The target is a DUF2642 domain-containing protein from Paenibacillus.

Target sequence: MQPNMQASMQPNMPPHMQPHMHHKPLVVHPVDHCVVETLKSLIGKCVLLETTRGKVEGIVCDCKPDHVILQCRGKNFYVRIFEIVWIMPE

Starting nanobody, numbered sequentially rather than by an antibody scheme: EVQVVESGGGLVQPGGSLRLSCAASGFTLSGVYQFIAWYRQAPGNQHERVAIISSGGTTHYPDSVKGRFTISRDNAKNTGYLQMNSLKSEDTAVYYCARILVDIDIGERFDYWGQGTQVTVSS

This is the structural model for those sequences.
């Protein structure tokens, strides 16, 4: 019989008083809502994006919470929204 | 020959509903990104995009219609729809459907427009 880690959980403690234990974990995903809404308003339009790694120009094909899809001369660019510095609609 | 034809417009009382349809033919959907968009124009005003849906199903609406208008598509029928609820007199306009195609391989864009359908909201 091993009373190692389980004994430290104090079996007599009510479950609702145990910290860090939830029936439904709270998951938080930071989303830059204003940038996403701006990119969605530009779906179907040509934009120039400055990213932290350079510029990309293309048609906004879709926008998800964490990235935007640009079509540029036969290539898809999946640009992380967190890496966007500025957006220039054309 | 590409054809885009809107239907479903008409006269409706304030608070009423209409469903616009946008049937298209003369192009294939393989190898393209297709956006379906609805624009409207009232006399004396600039045109306004009231809805767009991407190939991936992402939609966008301006604040003037958000919550009242819903765009959808049926790719098997090559048809787009605009459900307009809680209509107001300021929604009176000619509504135009646009099909925006972007060729996946070369990135070229082609826009096709219908002739428009009148929506009149009047008591």
């Amino acid at each position: 019989m091993q009373p190692n880690m389980q004994a430290s959980m104090q079996p007599n403690m009510p479950p609702h008083m145990q910290p860090h234990m939830h029936h439904k974990p709270l998951v938080v995903h930071p989303v830059d809502h204003c940038v996403v809404e701006t990119l969605k308003s530009l779906i179907g339009k040509c934009v120039l994006l400055e990213t932290t790694r350079g510029k990309v120009e293309g048609i906004v094909c879709d926008c998800k919470p964490d990235h935007v899809i640009l079509q540029c001369r036969g290539k898809n660019f999946y640009v992380r929204i967190f890496e966007i510095v500025w957006i220039m609609p054309e | 020959e590409v054809q885009v034809v809107e239907s479903g417009g008409g006269l409706v009382q304030p608070g009423g509903s209409l469903r616009l349809s946008c049937a298209a033919s003369g192009f294939t959907l393989s190898g393209v990104y297709q956006f379906i968009a609805w624009y409207r124009q009232a006399p004396g005003n600039q045109h306004e995009r009231v809805a767009i849906i991407s190939s991936g199903g992402t939609t966008h609406y301006p604040d003037s219609v958000k919550g009242r208008f819903t765009i959808s598509r049926d790719n098997a029928k090559n048809t787009g729809y605009l459900q307009m609820n809680s209509l107001k007199s300021e929604d009176t306009a000619v509504y135009y459907c646009a099909r925006i195609l972007v060729d996946i391989d070369i990135g070229e864009r082609f826009d096709y427009w219908g002739q428009g359908t009148q929506v009149t909201v009047s008591s």

Every structure and binding outcome here is a computational prediction, and none comes from an assay.

## H60->N/D105->N/G107->E

The binder's H60, in CDR2, hydrogen-bonds to target E37 and rests against K40 and S41 on the same helix. In CDR3, D105 and G107 graze the target's R73–G74 loop. This variant behaves as a weaker predicted binder than the starting design, which remains the incumbent. No reliable pose emerges, so the cause is unclear.

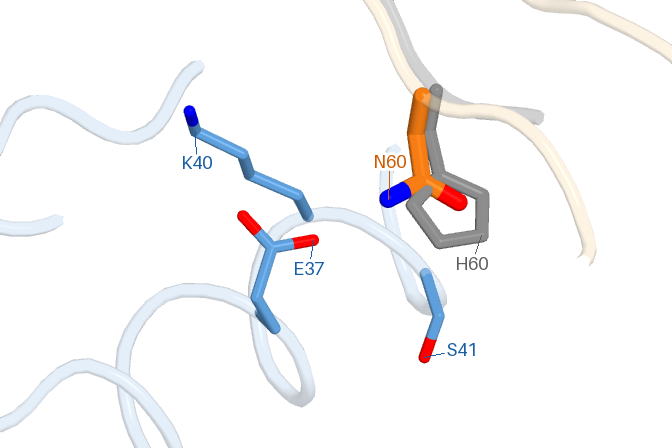
H60->N beside target E37, K40 and S41, with the old side chain gray, the new one orange and target residues blue. Only one of the repeated predictions is pictured each time, with dashes for its possible hydrogen bonds; the discussion ignores those that don't recur across predictions.

## F35->W/S54->R

F35 in CDR1 covers target I43, G44, V60 and C61, while S54 in CDR2 hydrogen-bonds to target D62. In silico, affinity declines sharply. The binder cannot be placed with confidence, perhaps because the larger side chains crowd this patch.

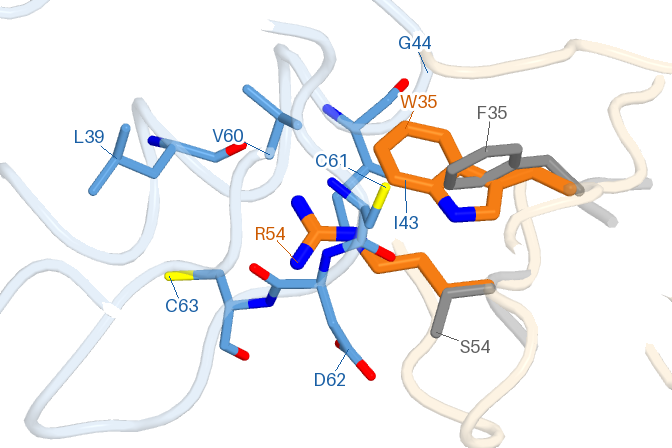
F35->W/S54->R overlaid on the incumbent's pose, near target I43, C61 and D62.

## H60->Y/V102->I/I106->T

The binder's H60 meets target E37, K40 and S41. In CDR3, V102 touches target I59 and Q71, and I106 skims the target loop. So here's the deal: this variant is predicted to bind far better, and it becomes the incumbent.

Y60 lies against target K40 and S41 without the E37 hydrogen bond, I102 touches target I59, and T106 makes a backbone-to-backbone hydrogen bond with target G74. The broader ring or the new bond could explain the gain, but neither is tested alone.

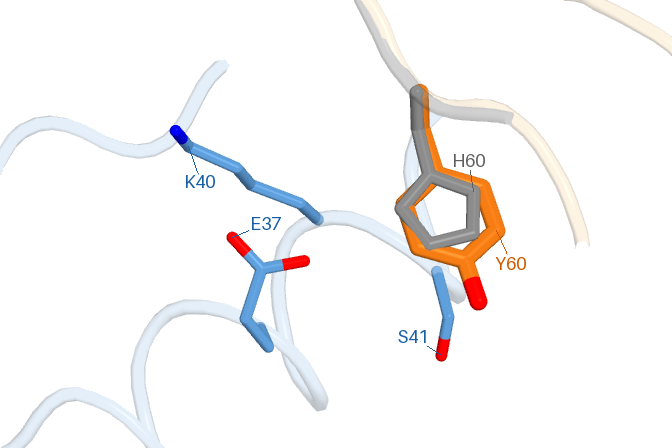
H60->Y beside target E37, K40 and S41.

## I52->W/R109->V

I52 in CDR2 sits against target I43, and R109 in CDR3 hydrogen-bonds to the backbone of target G44. The modelled interaction suffers badly, and no dependable pose is found. Tryptophan may be too bulky here, and valine's side chain cannot donate a hydrogen bond.

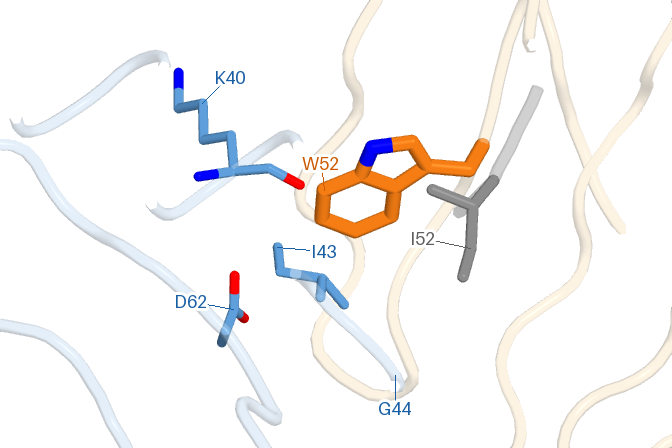
I52->W near target K40, I43, G44 and D62.

## I52->Y/Y60->Q/T106->L

The binder's I52 touches target I43, Y60 covers target K40 and S41, and T106 bonds to target G74. For predicted binding, these mutations are very harmful. The placement is uncertain, though a ring again may not fit at 52, and glutamine lacks tyrosine's broad packing face.

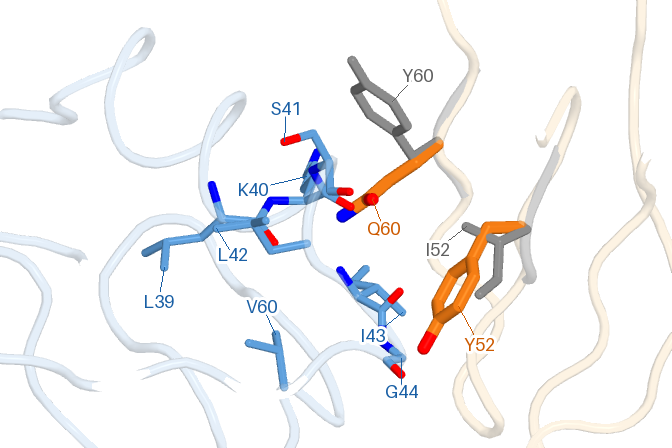
I52->Y/Y60->Q overlaid on the incumbent's pose, near target K40, S41 and I43.

## Q34->R/F35->H

In CDR1, Q34 has no lasting target contact, while F35 covers target I43, G44 and C61. The resulting binder is predicted to be much looser than the incumbent.

The pose shifts, with R34 still unengaged. H35 keeps target I43 and hydrogen-bonds to the C61 backbone, but that bond may be poor compensation for lost hydrophobic packing.

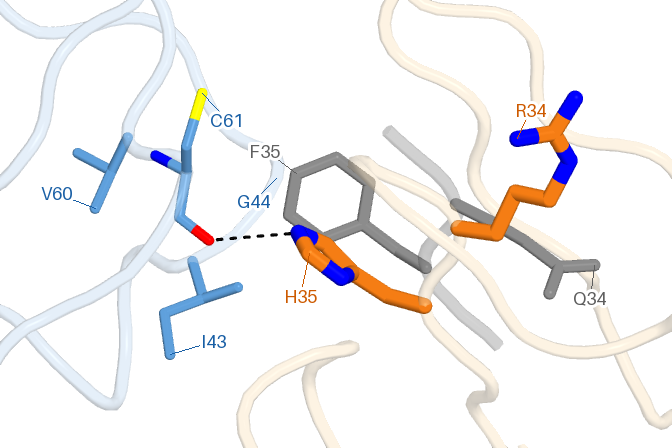
Q34->R/F35->H near target I43, G44, V60 and C61.

## S54->D/G56->D/D105->E

The binder's S54 bonds to target D62, G56 grazes target D62 and K64, and D105 brushes target G74. The variant behaves as a severely compromised binder in the prediction, with no clear pose. Two new carboxylates beside the target's acidic D62 probably repel it.

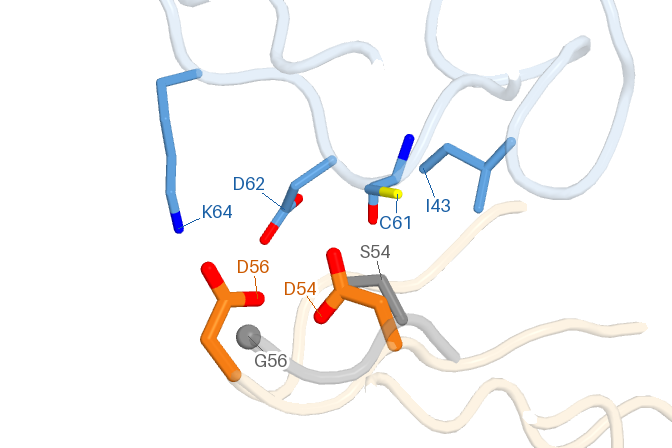
S54->D/G56->D overlaid on the incumbent's pose, near target D62 and K64.

## G56->K/G107->E

Both binder glycines make only glancing contact, G56 with target D62 and K64, and G107 with target Q71, R73 and G74. Computed affinity falls steeply, and the binding geometry is unresolved. Long, charged side chains may not fit where glycine leaves room and flexibility.

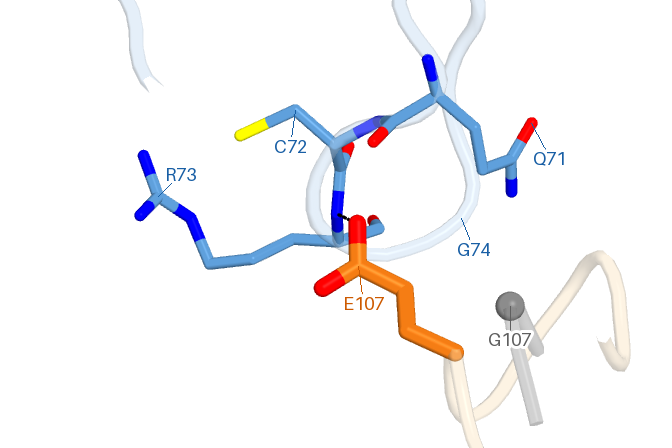
G107->E beside target Q71, C72, R73 and G74.

## G56->H/T106->N

The binder's G56 lies at the edge of target D62 and K64, and T106 holds the backbone bond to target G74. The upshot is worse predicted binding. H56 now leans on target D62, but N106 only brushes the target loop, so the lost bond may outweigh the added contact.

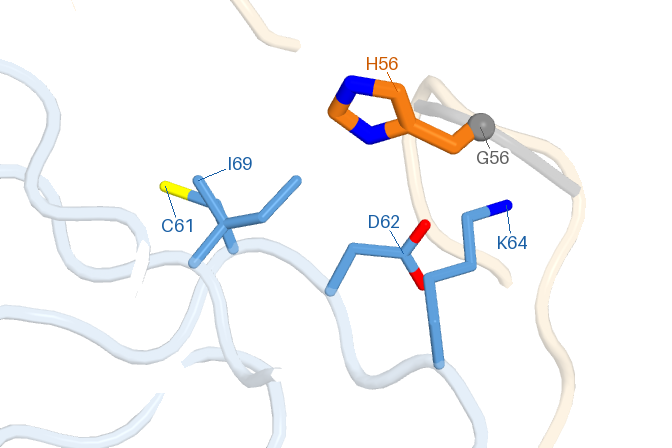
G56->H near target C61, D62, K64 and I69.

## F35->L/D111->T

The binder's F35 covers target I43, G44 and C61, while D111 in CDR3 has no steady partner. The predicted interaction benefits, and this variant becomes the incumbent.

L35 touches only target I43, and T111 stays unengaged. Elsewhere, binder S54, I102 and R109 gain packing against target D62, C61 and I59, respectively. A smaller hydrophobic residue may let its neighbors settle closer, although removing the charge at 111 could also matter.

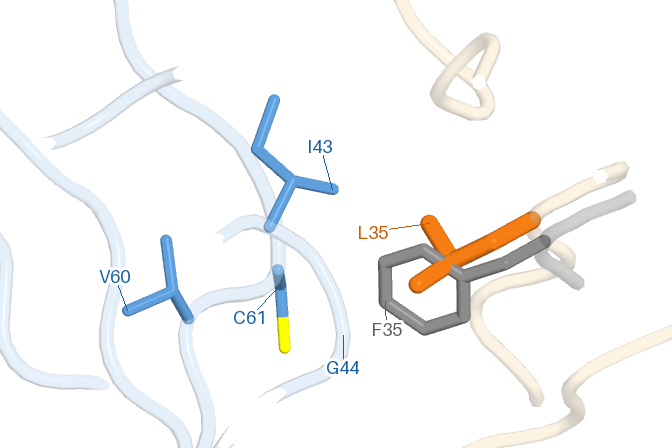
F35->L beside target I43, G44, V60 and C61.

## Y33->S/L35->G

In CDR1, Y33 rests on target C61 and N76 and hydrogen-bonds to the latter, while L35 touches target I43. For modelled binding, the pair is harmful.

Neither small replacement holds a contact. Despite some new packing elsewhere, the binder also loses K66's salt bridge to target E37, I102's contact with target C61 and I104's backbone bond to target Q71. The CDR1 side chains may help seat the whole interface.

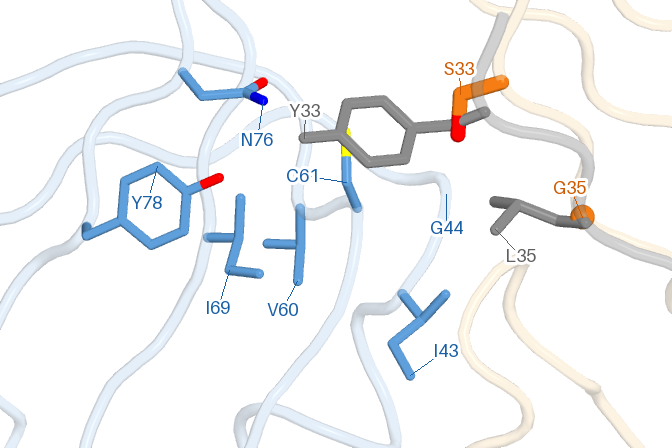
Y33->S/L35->G near target I43, C61 and N76.

## L35->K/T58->K/Y60->N

The binder's L35 touches target I43, and Y60 lies along the target helix. T58 in CDR2 contacts target K40 and I43 and hydrogen-bonds to D62 and the C63 backbone. The result is a far looser predicted binder with no trustworthy pose. Likely liabilities include burying a charge against target I43 and losing the ring at 60.

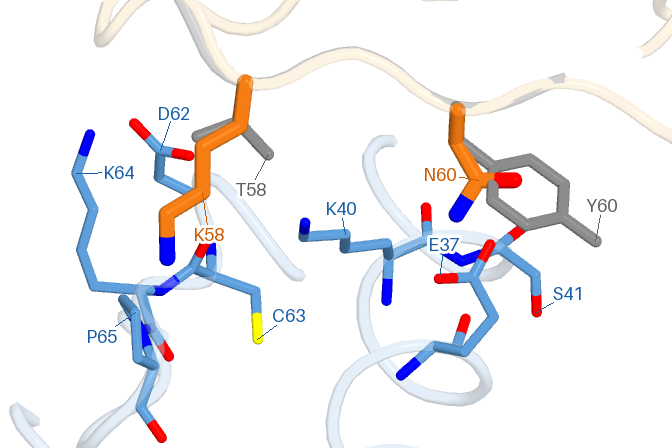
T58->K/Y60->N overlaid on the incumbent's pose, near target E37, K40, S41 and D62.

## L35->Q/I102->M/R109->W

The binder's L35 meets target I43, and I102 spans target I59, C61 and Q71. R109 bonds to the target's G44 backbone and touches I59. This variant behaves as a much poorer binder in the model.

Q35 bonds to the target's V60 backbone, M102 keeps only target Q71, and W109 spreads over target I59, C61 and Q71. The G44 bond disappears, as do the CDR3 backbone bonds to target Q71 and G74, suggesting that the new packing disturbs the loop's fit.

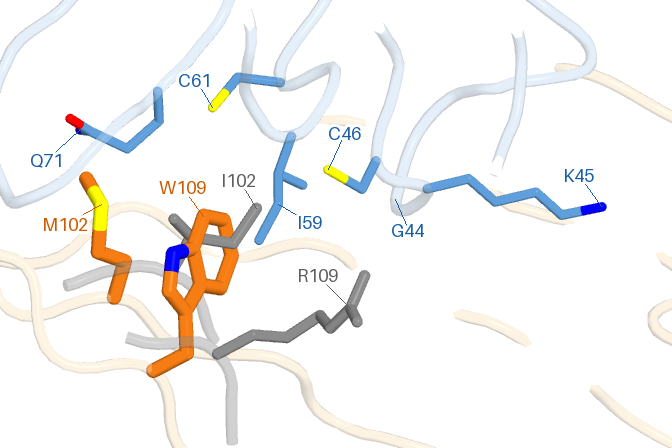
I102->M/R109->W near target G44, I59, C61 and Q71.

## S55->D/G107->S/R109->K

S55 in CDR2 has no steady contact, G107 skims target I59, Q71 and G74, and R109 engages target G44 and I59. In silico, affinity improves, and all three mutations pass into the new incumbent.

S107 nestles against target Q71 and C72, hydrogen-bonding to Q71 and the backbones of C72, R73 and G74, while binder T106 loses its G74 bond. K109 preserves arginine's contacts, and D55 stays unengaged. Serine is the likeliest contributor, since its small hydroxyl suits a stretch of exposed backbone, but its effect is not isolated.

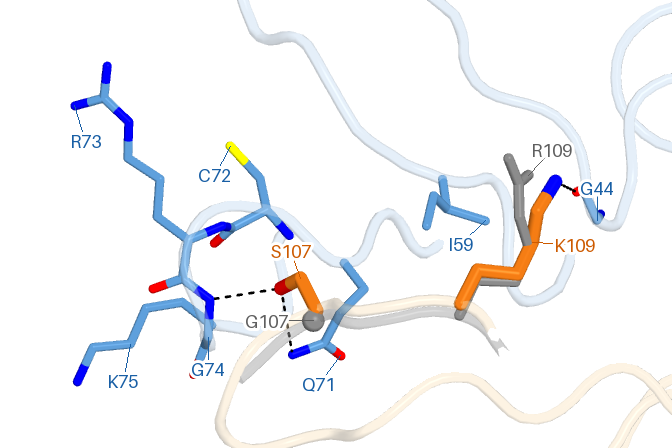
G107->S/R109->K near target G44, I59 and Q71 through K75.

## V32->A/I102->V/S107->G

V32 in CDR1 has no stable partner, I102 spans target I59, C61 and Q71, and S107 bonds along target Q71 to G74. Here's how it goes: predicted binding is worse.

A32 remains unengaged, and V102 keeps isoleucine's partners. G107 loses serine's hydrogen bonds, a plausible cause even though T106 regains its bond to target G74.

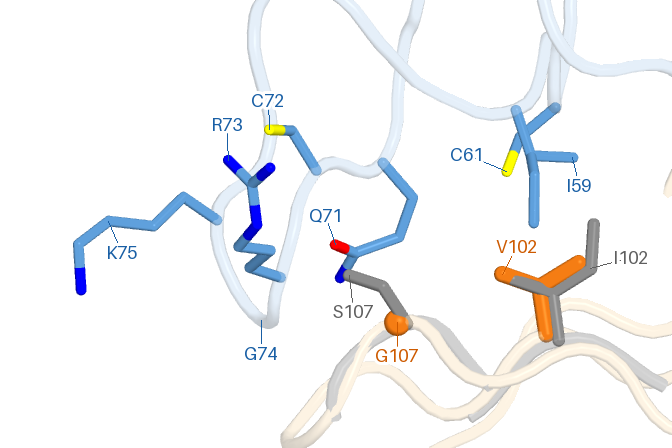
I102->V/S107->G near target I59, C61, Q71 and G74.

## I102->V/S107->G

The same CDR3 mutations now come with V32 intact, again altering the residues that face target I59, C61 and Q71 to G74. The computed interaction suffers, with much the same contact changes. The decline therefore does not require V32->A. Losing the hydroxyl remains the likelier cause, though the shorter valine may contribute.

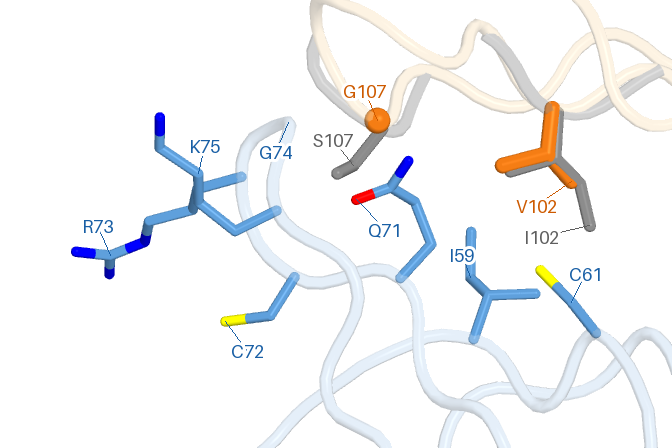
I102->V/S107->G beside target I59, C61 and Q71 through K75.

## T58->N/D103->Y/S107->R

The binder's T58 touches target K40 and I43 and bonds to D62. D103 grazes target Q71, and S107 grips the target loop. For predicted binding, the combination is very damaging.

N58 keeps the bond to target D62 but leaves K40 and I43. Y103's backbone bonds to target Q71, and R107 forms a salt bridge with target E57. These additions apparently cannot replace serine's network and threonine's packing.

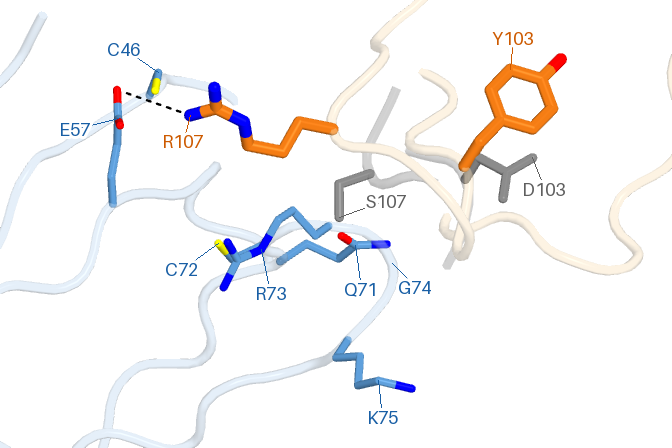
D103->Y/S107->R near target E57 and Q71 through K75.

## I104->T/D105->H/S107->N

In CDR3, I104's backbone bonds to target Q71, D105 brushes target G74, and S107 bonds along target Q71 to G74. The resulting binder is expected to be far looser than the incumbent.

T104 retains the backbone bond, and H105 makes only light contact. N107 touches target Q71 and C72 without hydrogen-bonding, suggesting that this site needs serine's size and geometry as well as polarity.

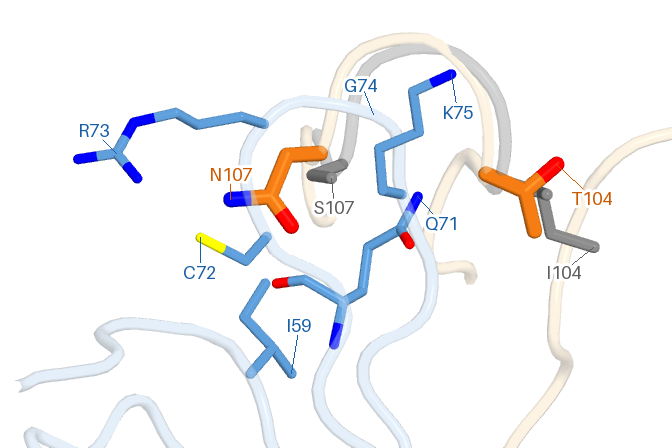
I104->T/S107->N near target I59 and Q71 through K75.

## T59->E/D103->S

T59 in CDR2 just reaches target K40, and D103 in CDR3 grazes target Q71. In the prediction, this variant behaves about the same as the incumbent, which is kept. Both replacements remain peripheral, probably explaining the tolerance.

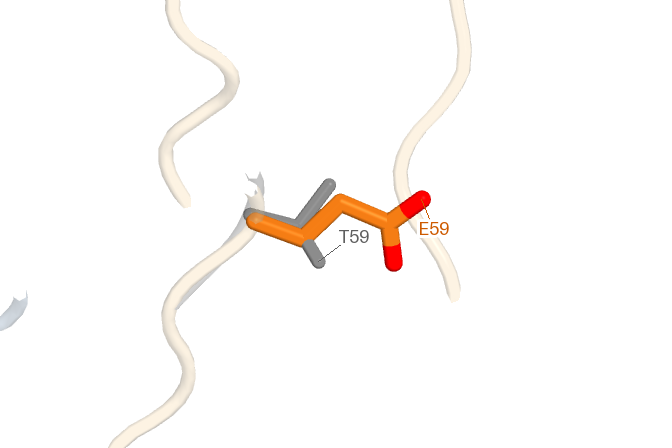
T59->E, with no target residue close enough to be drawn.

## What this target wants

The best design carries F35->L/S55->D/H60->Y/V102->I/I106->T/G107->S/R109->K/D111->T. It has a confidently modelled interface and is predicted to bind far better than the start.

Final sequence: EVQVVESGGGLVQPGGSLRLSCAASGFTLSGVYQLIAWYRQAPGNQHERVAIISDGGTTYYPDSVKGRFTISRDNAKNTGYLQMNSLKSEDTAVYYCARILIDIDTSEKFTYWGQGTQVTVSS

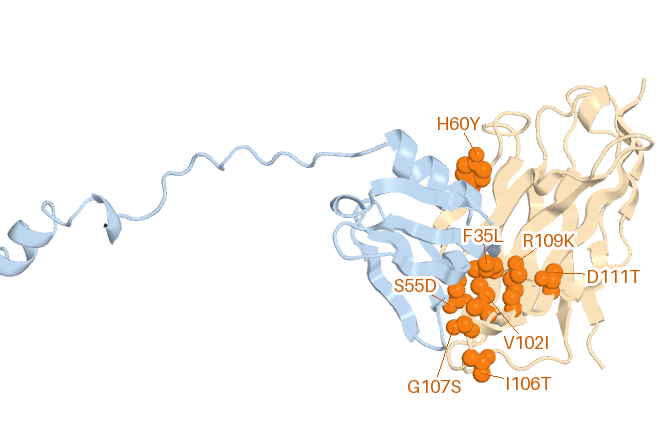
The final complex, with the target pale blue, the binder pale orange and side chains that differ from the start as orange spheres.

Because the mutations come in groups, preferences at single positions are inferences. The predictions favor medium-sized hydrophobic side chains at the center: binder L35 and I52 against target I43, and binder I102 across target I59, C61 and Q71. Tyrosines suit the flanks, with binder Y33 at target C61 and N76, and Y60 along target K40 and S41.

They also favor small hydroxyl residues at the polar sites: binder S54 and T58 for target D62, and S107 for target Q71 to G74. Binder I104 adds a backbone bond to target Q71. Long basic side chains complete the interface, with K109 reaching the target's G44 backbone, framework R49 the target's S41 and I43 backbones, and framework K66 target E37.

On the binder, the predictions disfavor large rings at 52, glycine, tryptophan or polar residues at 35, amides at 60, charges at 54, and replacing G56 or T58. They also disfavor the larger side chains tried at 107, even one that gains a salt bridge.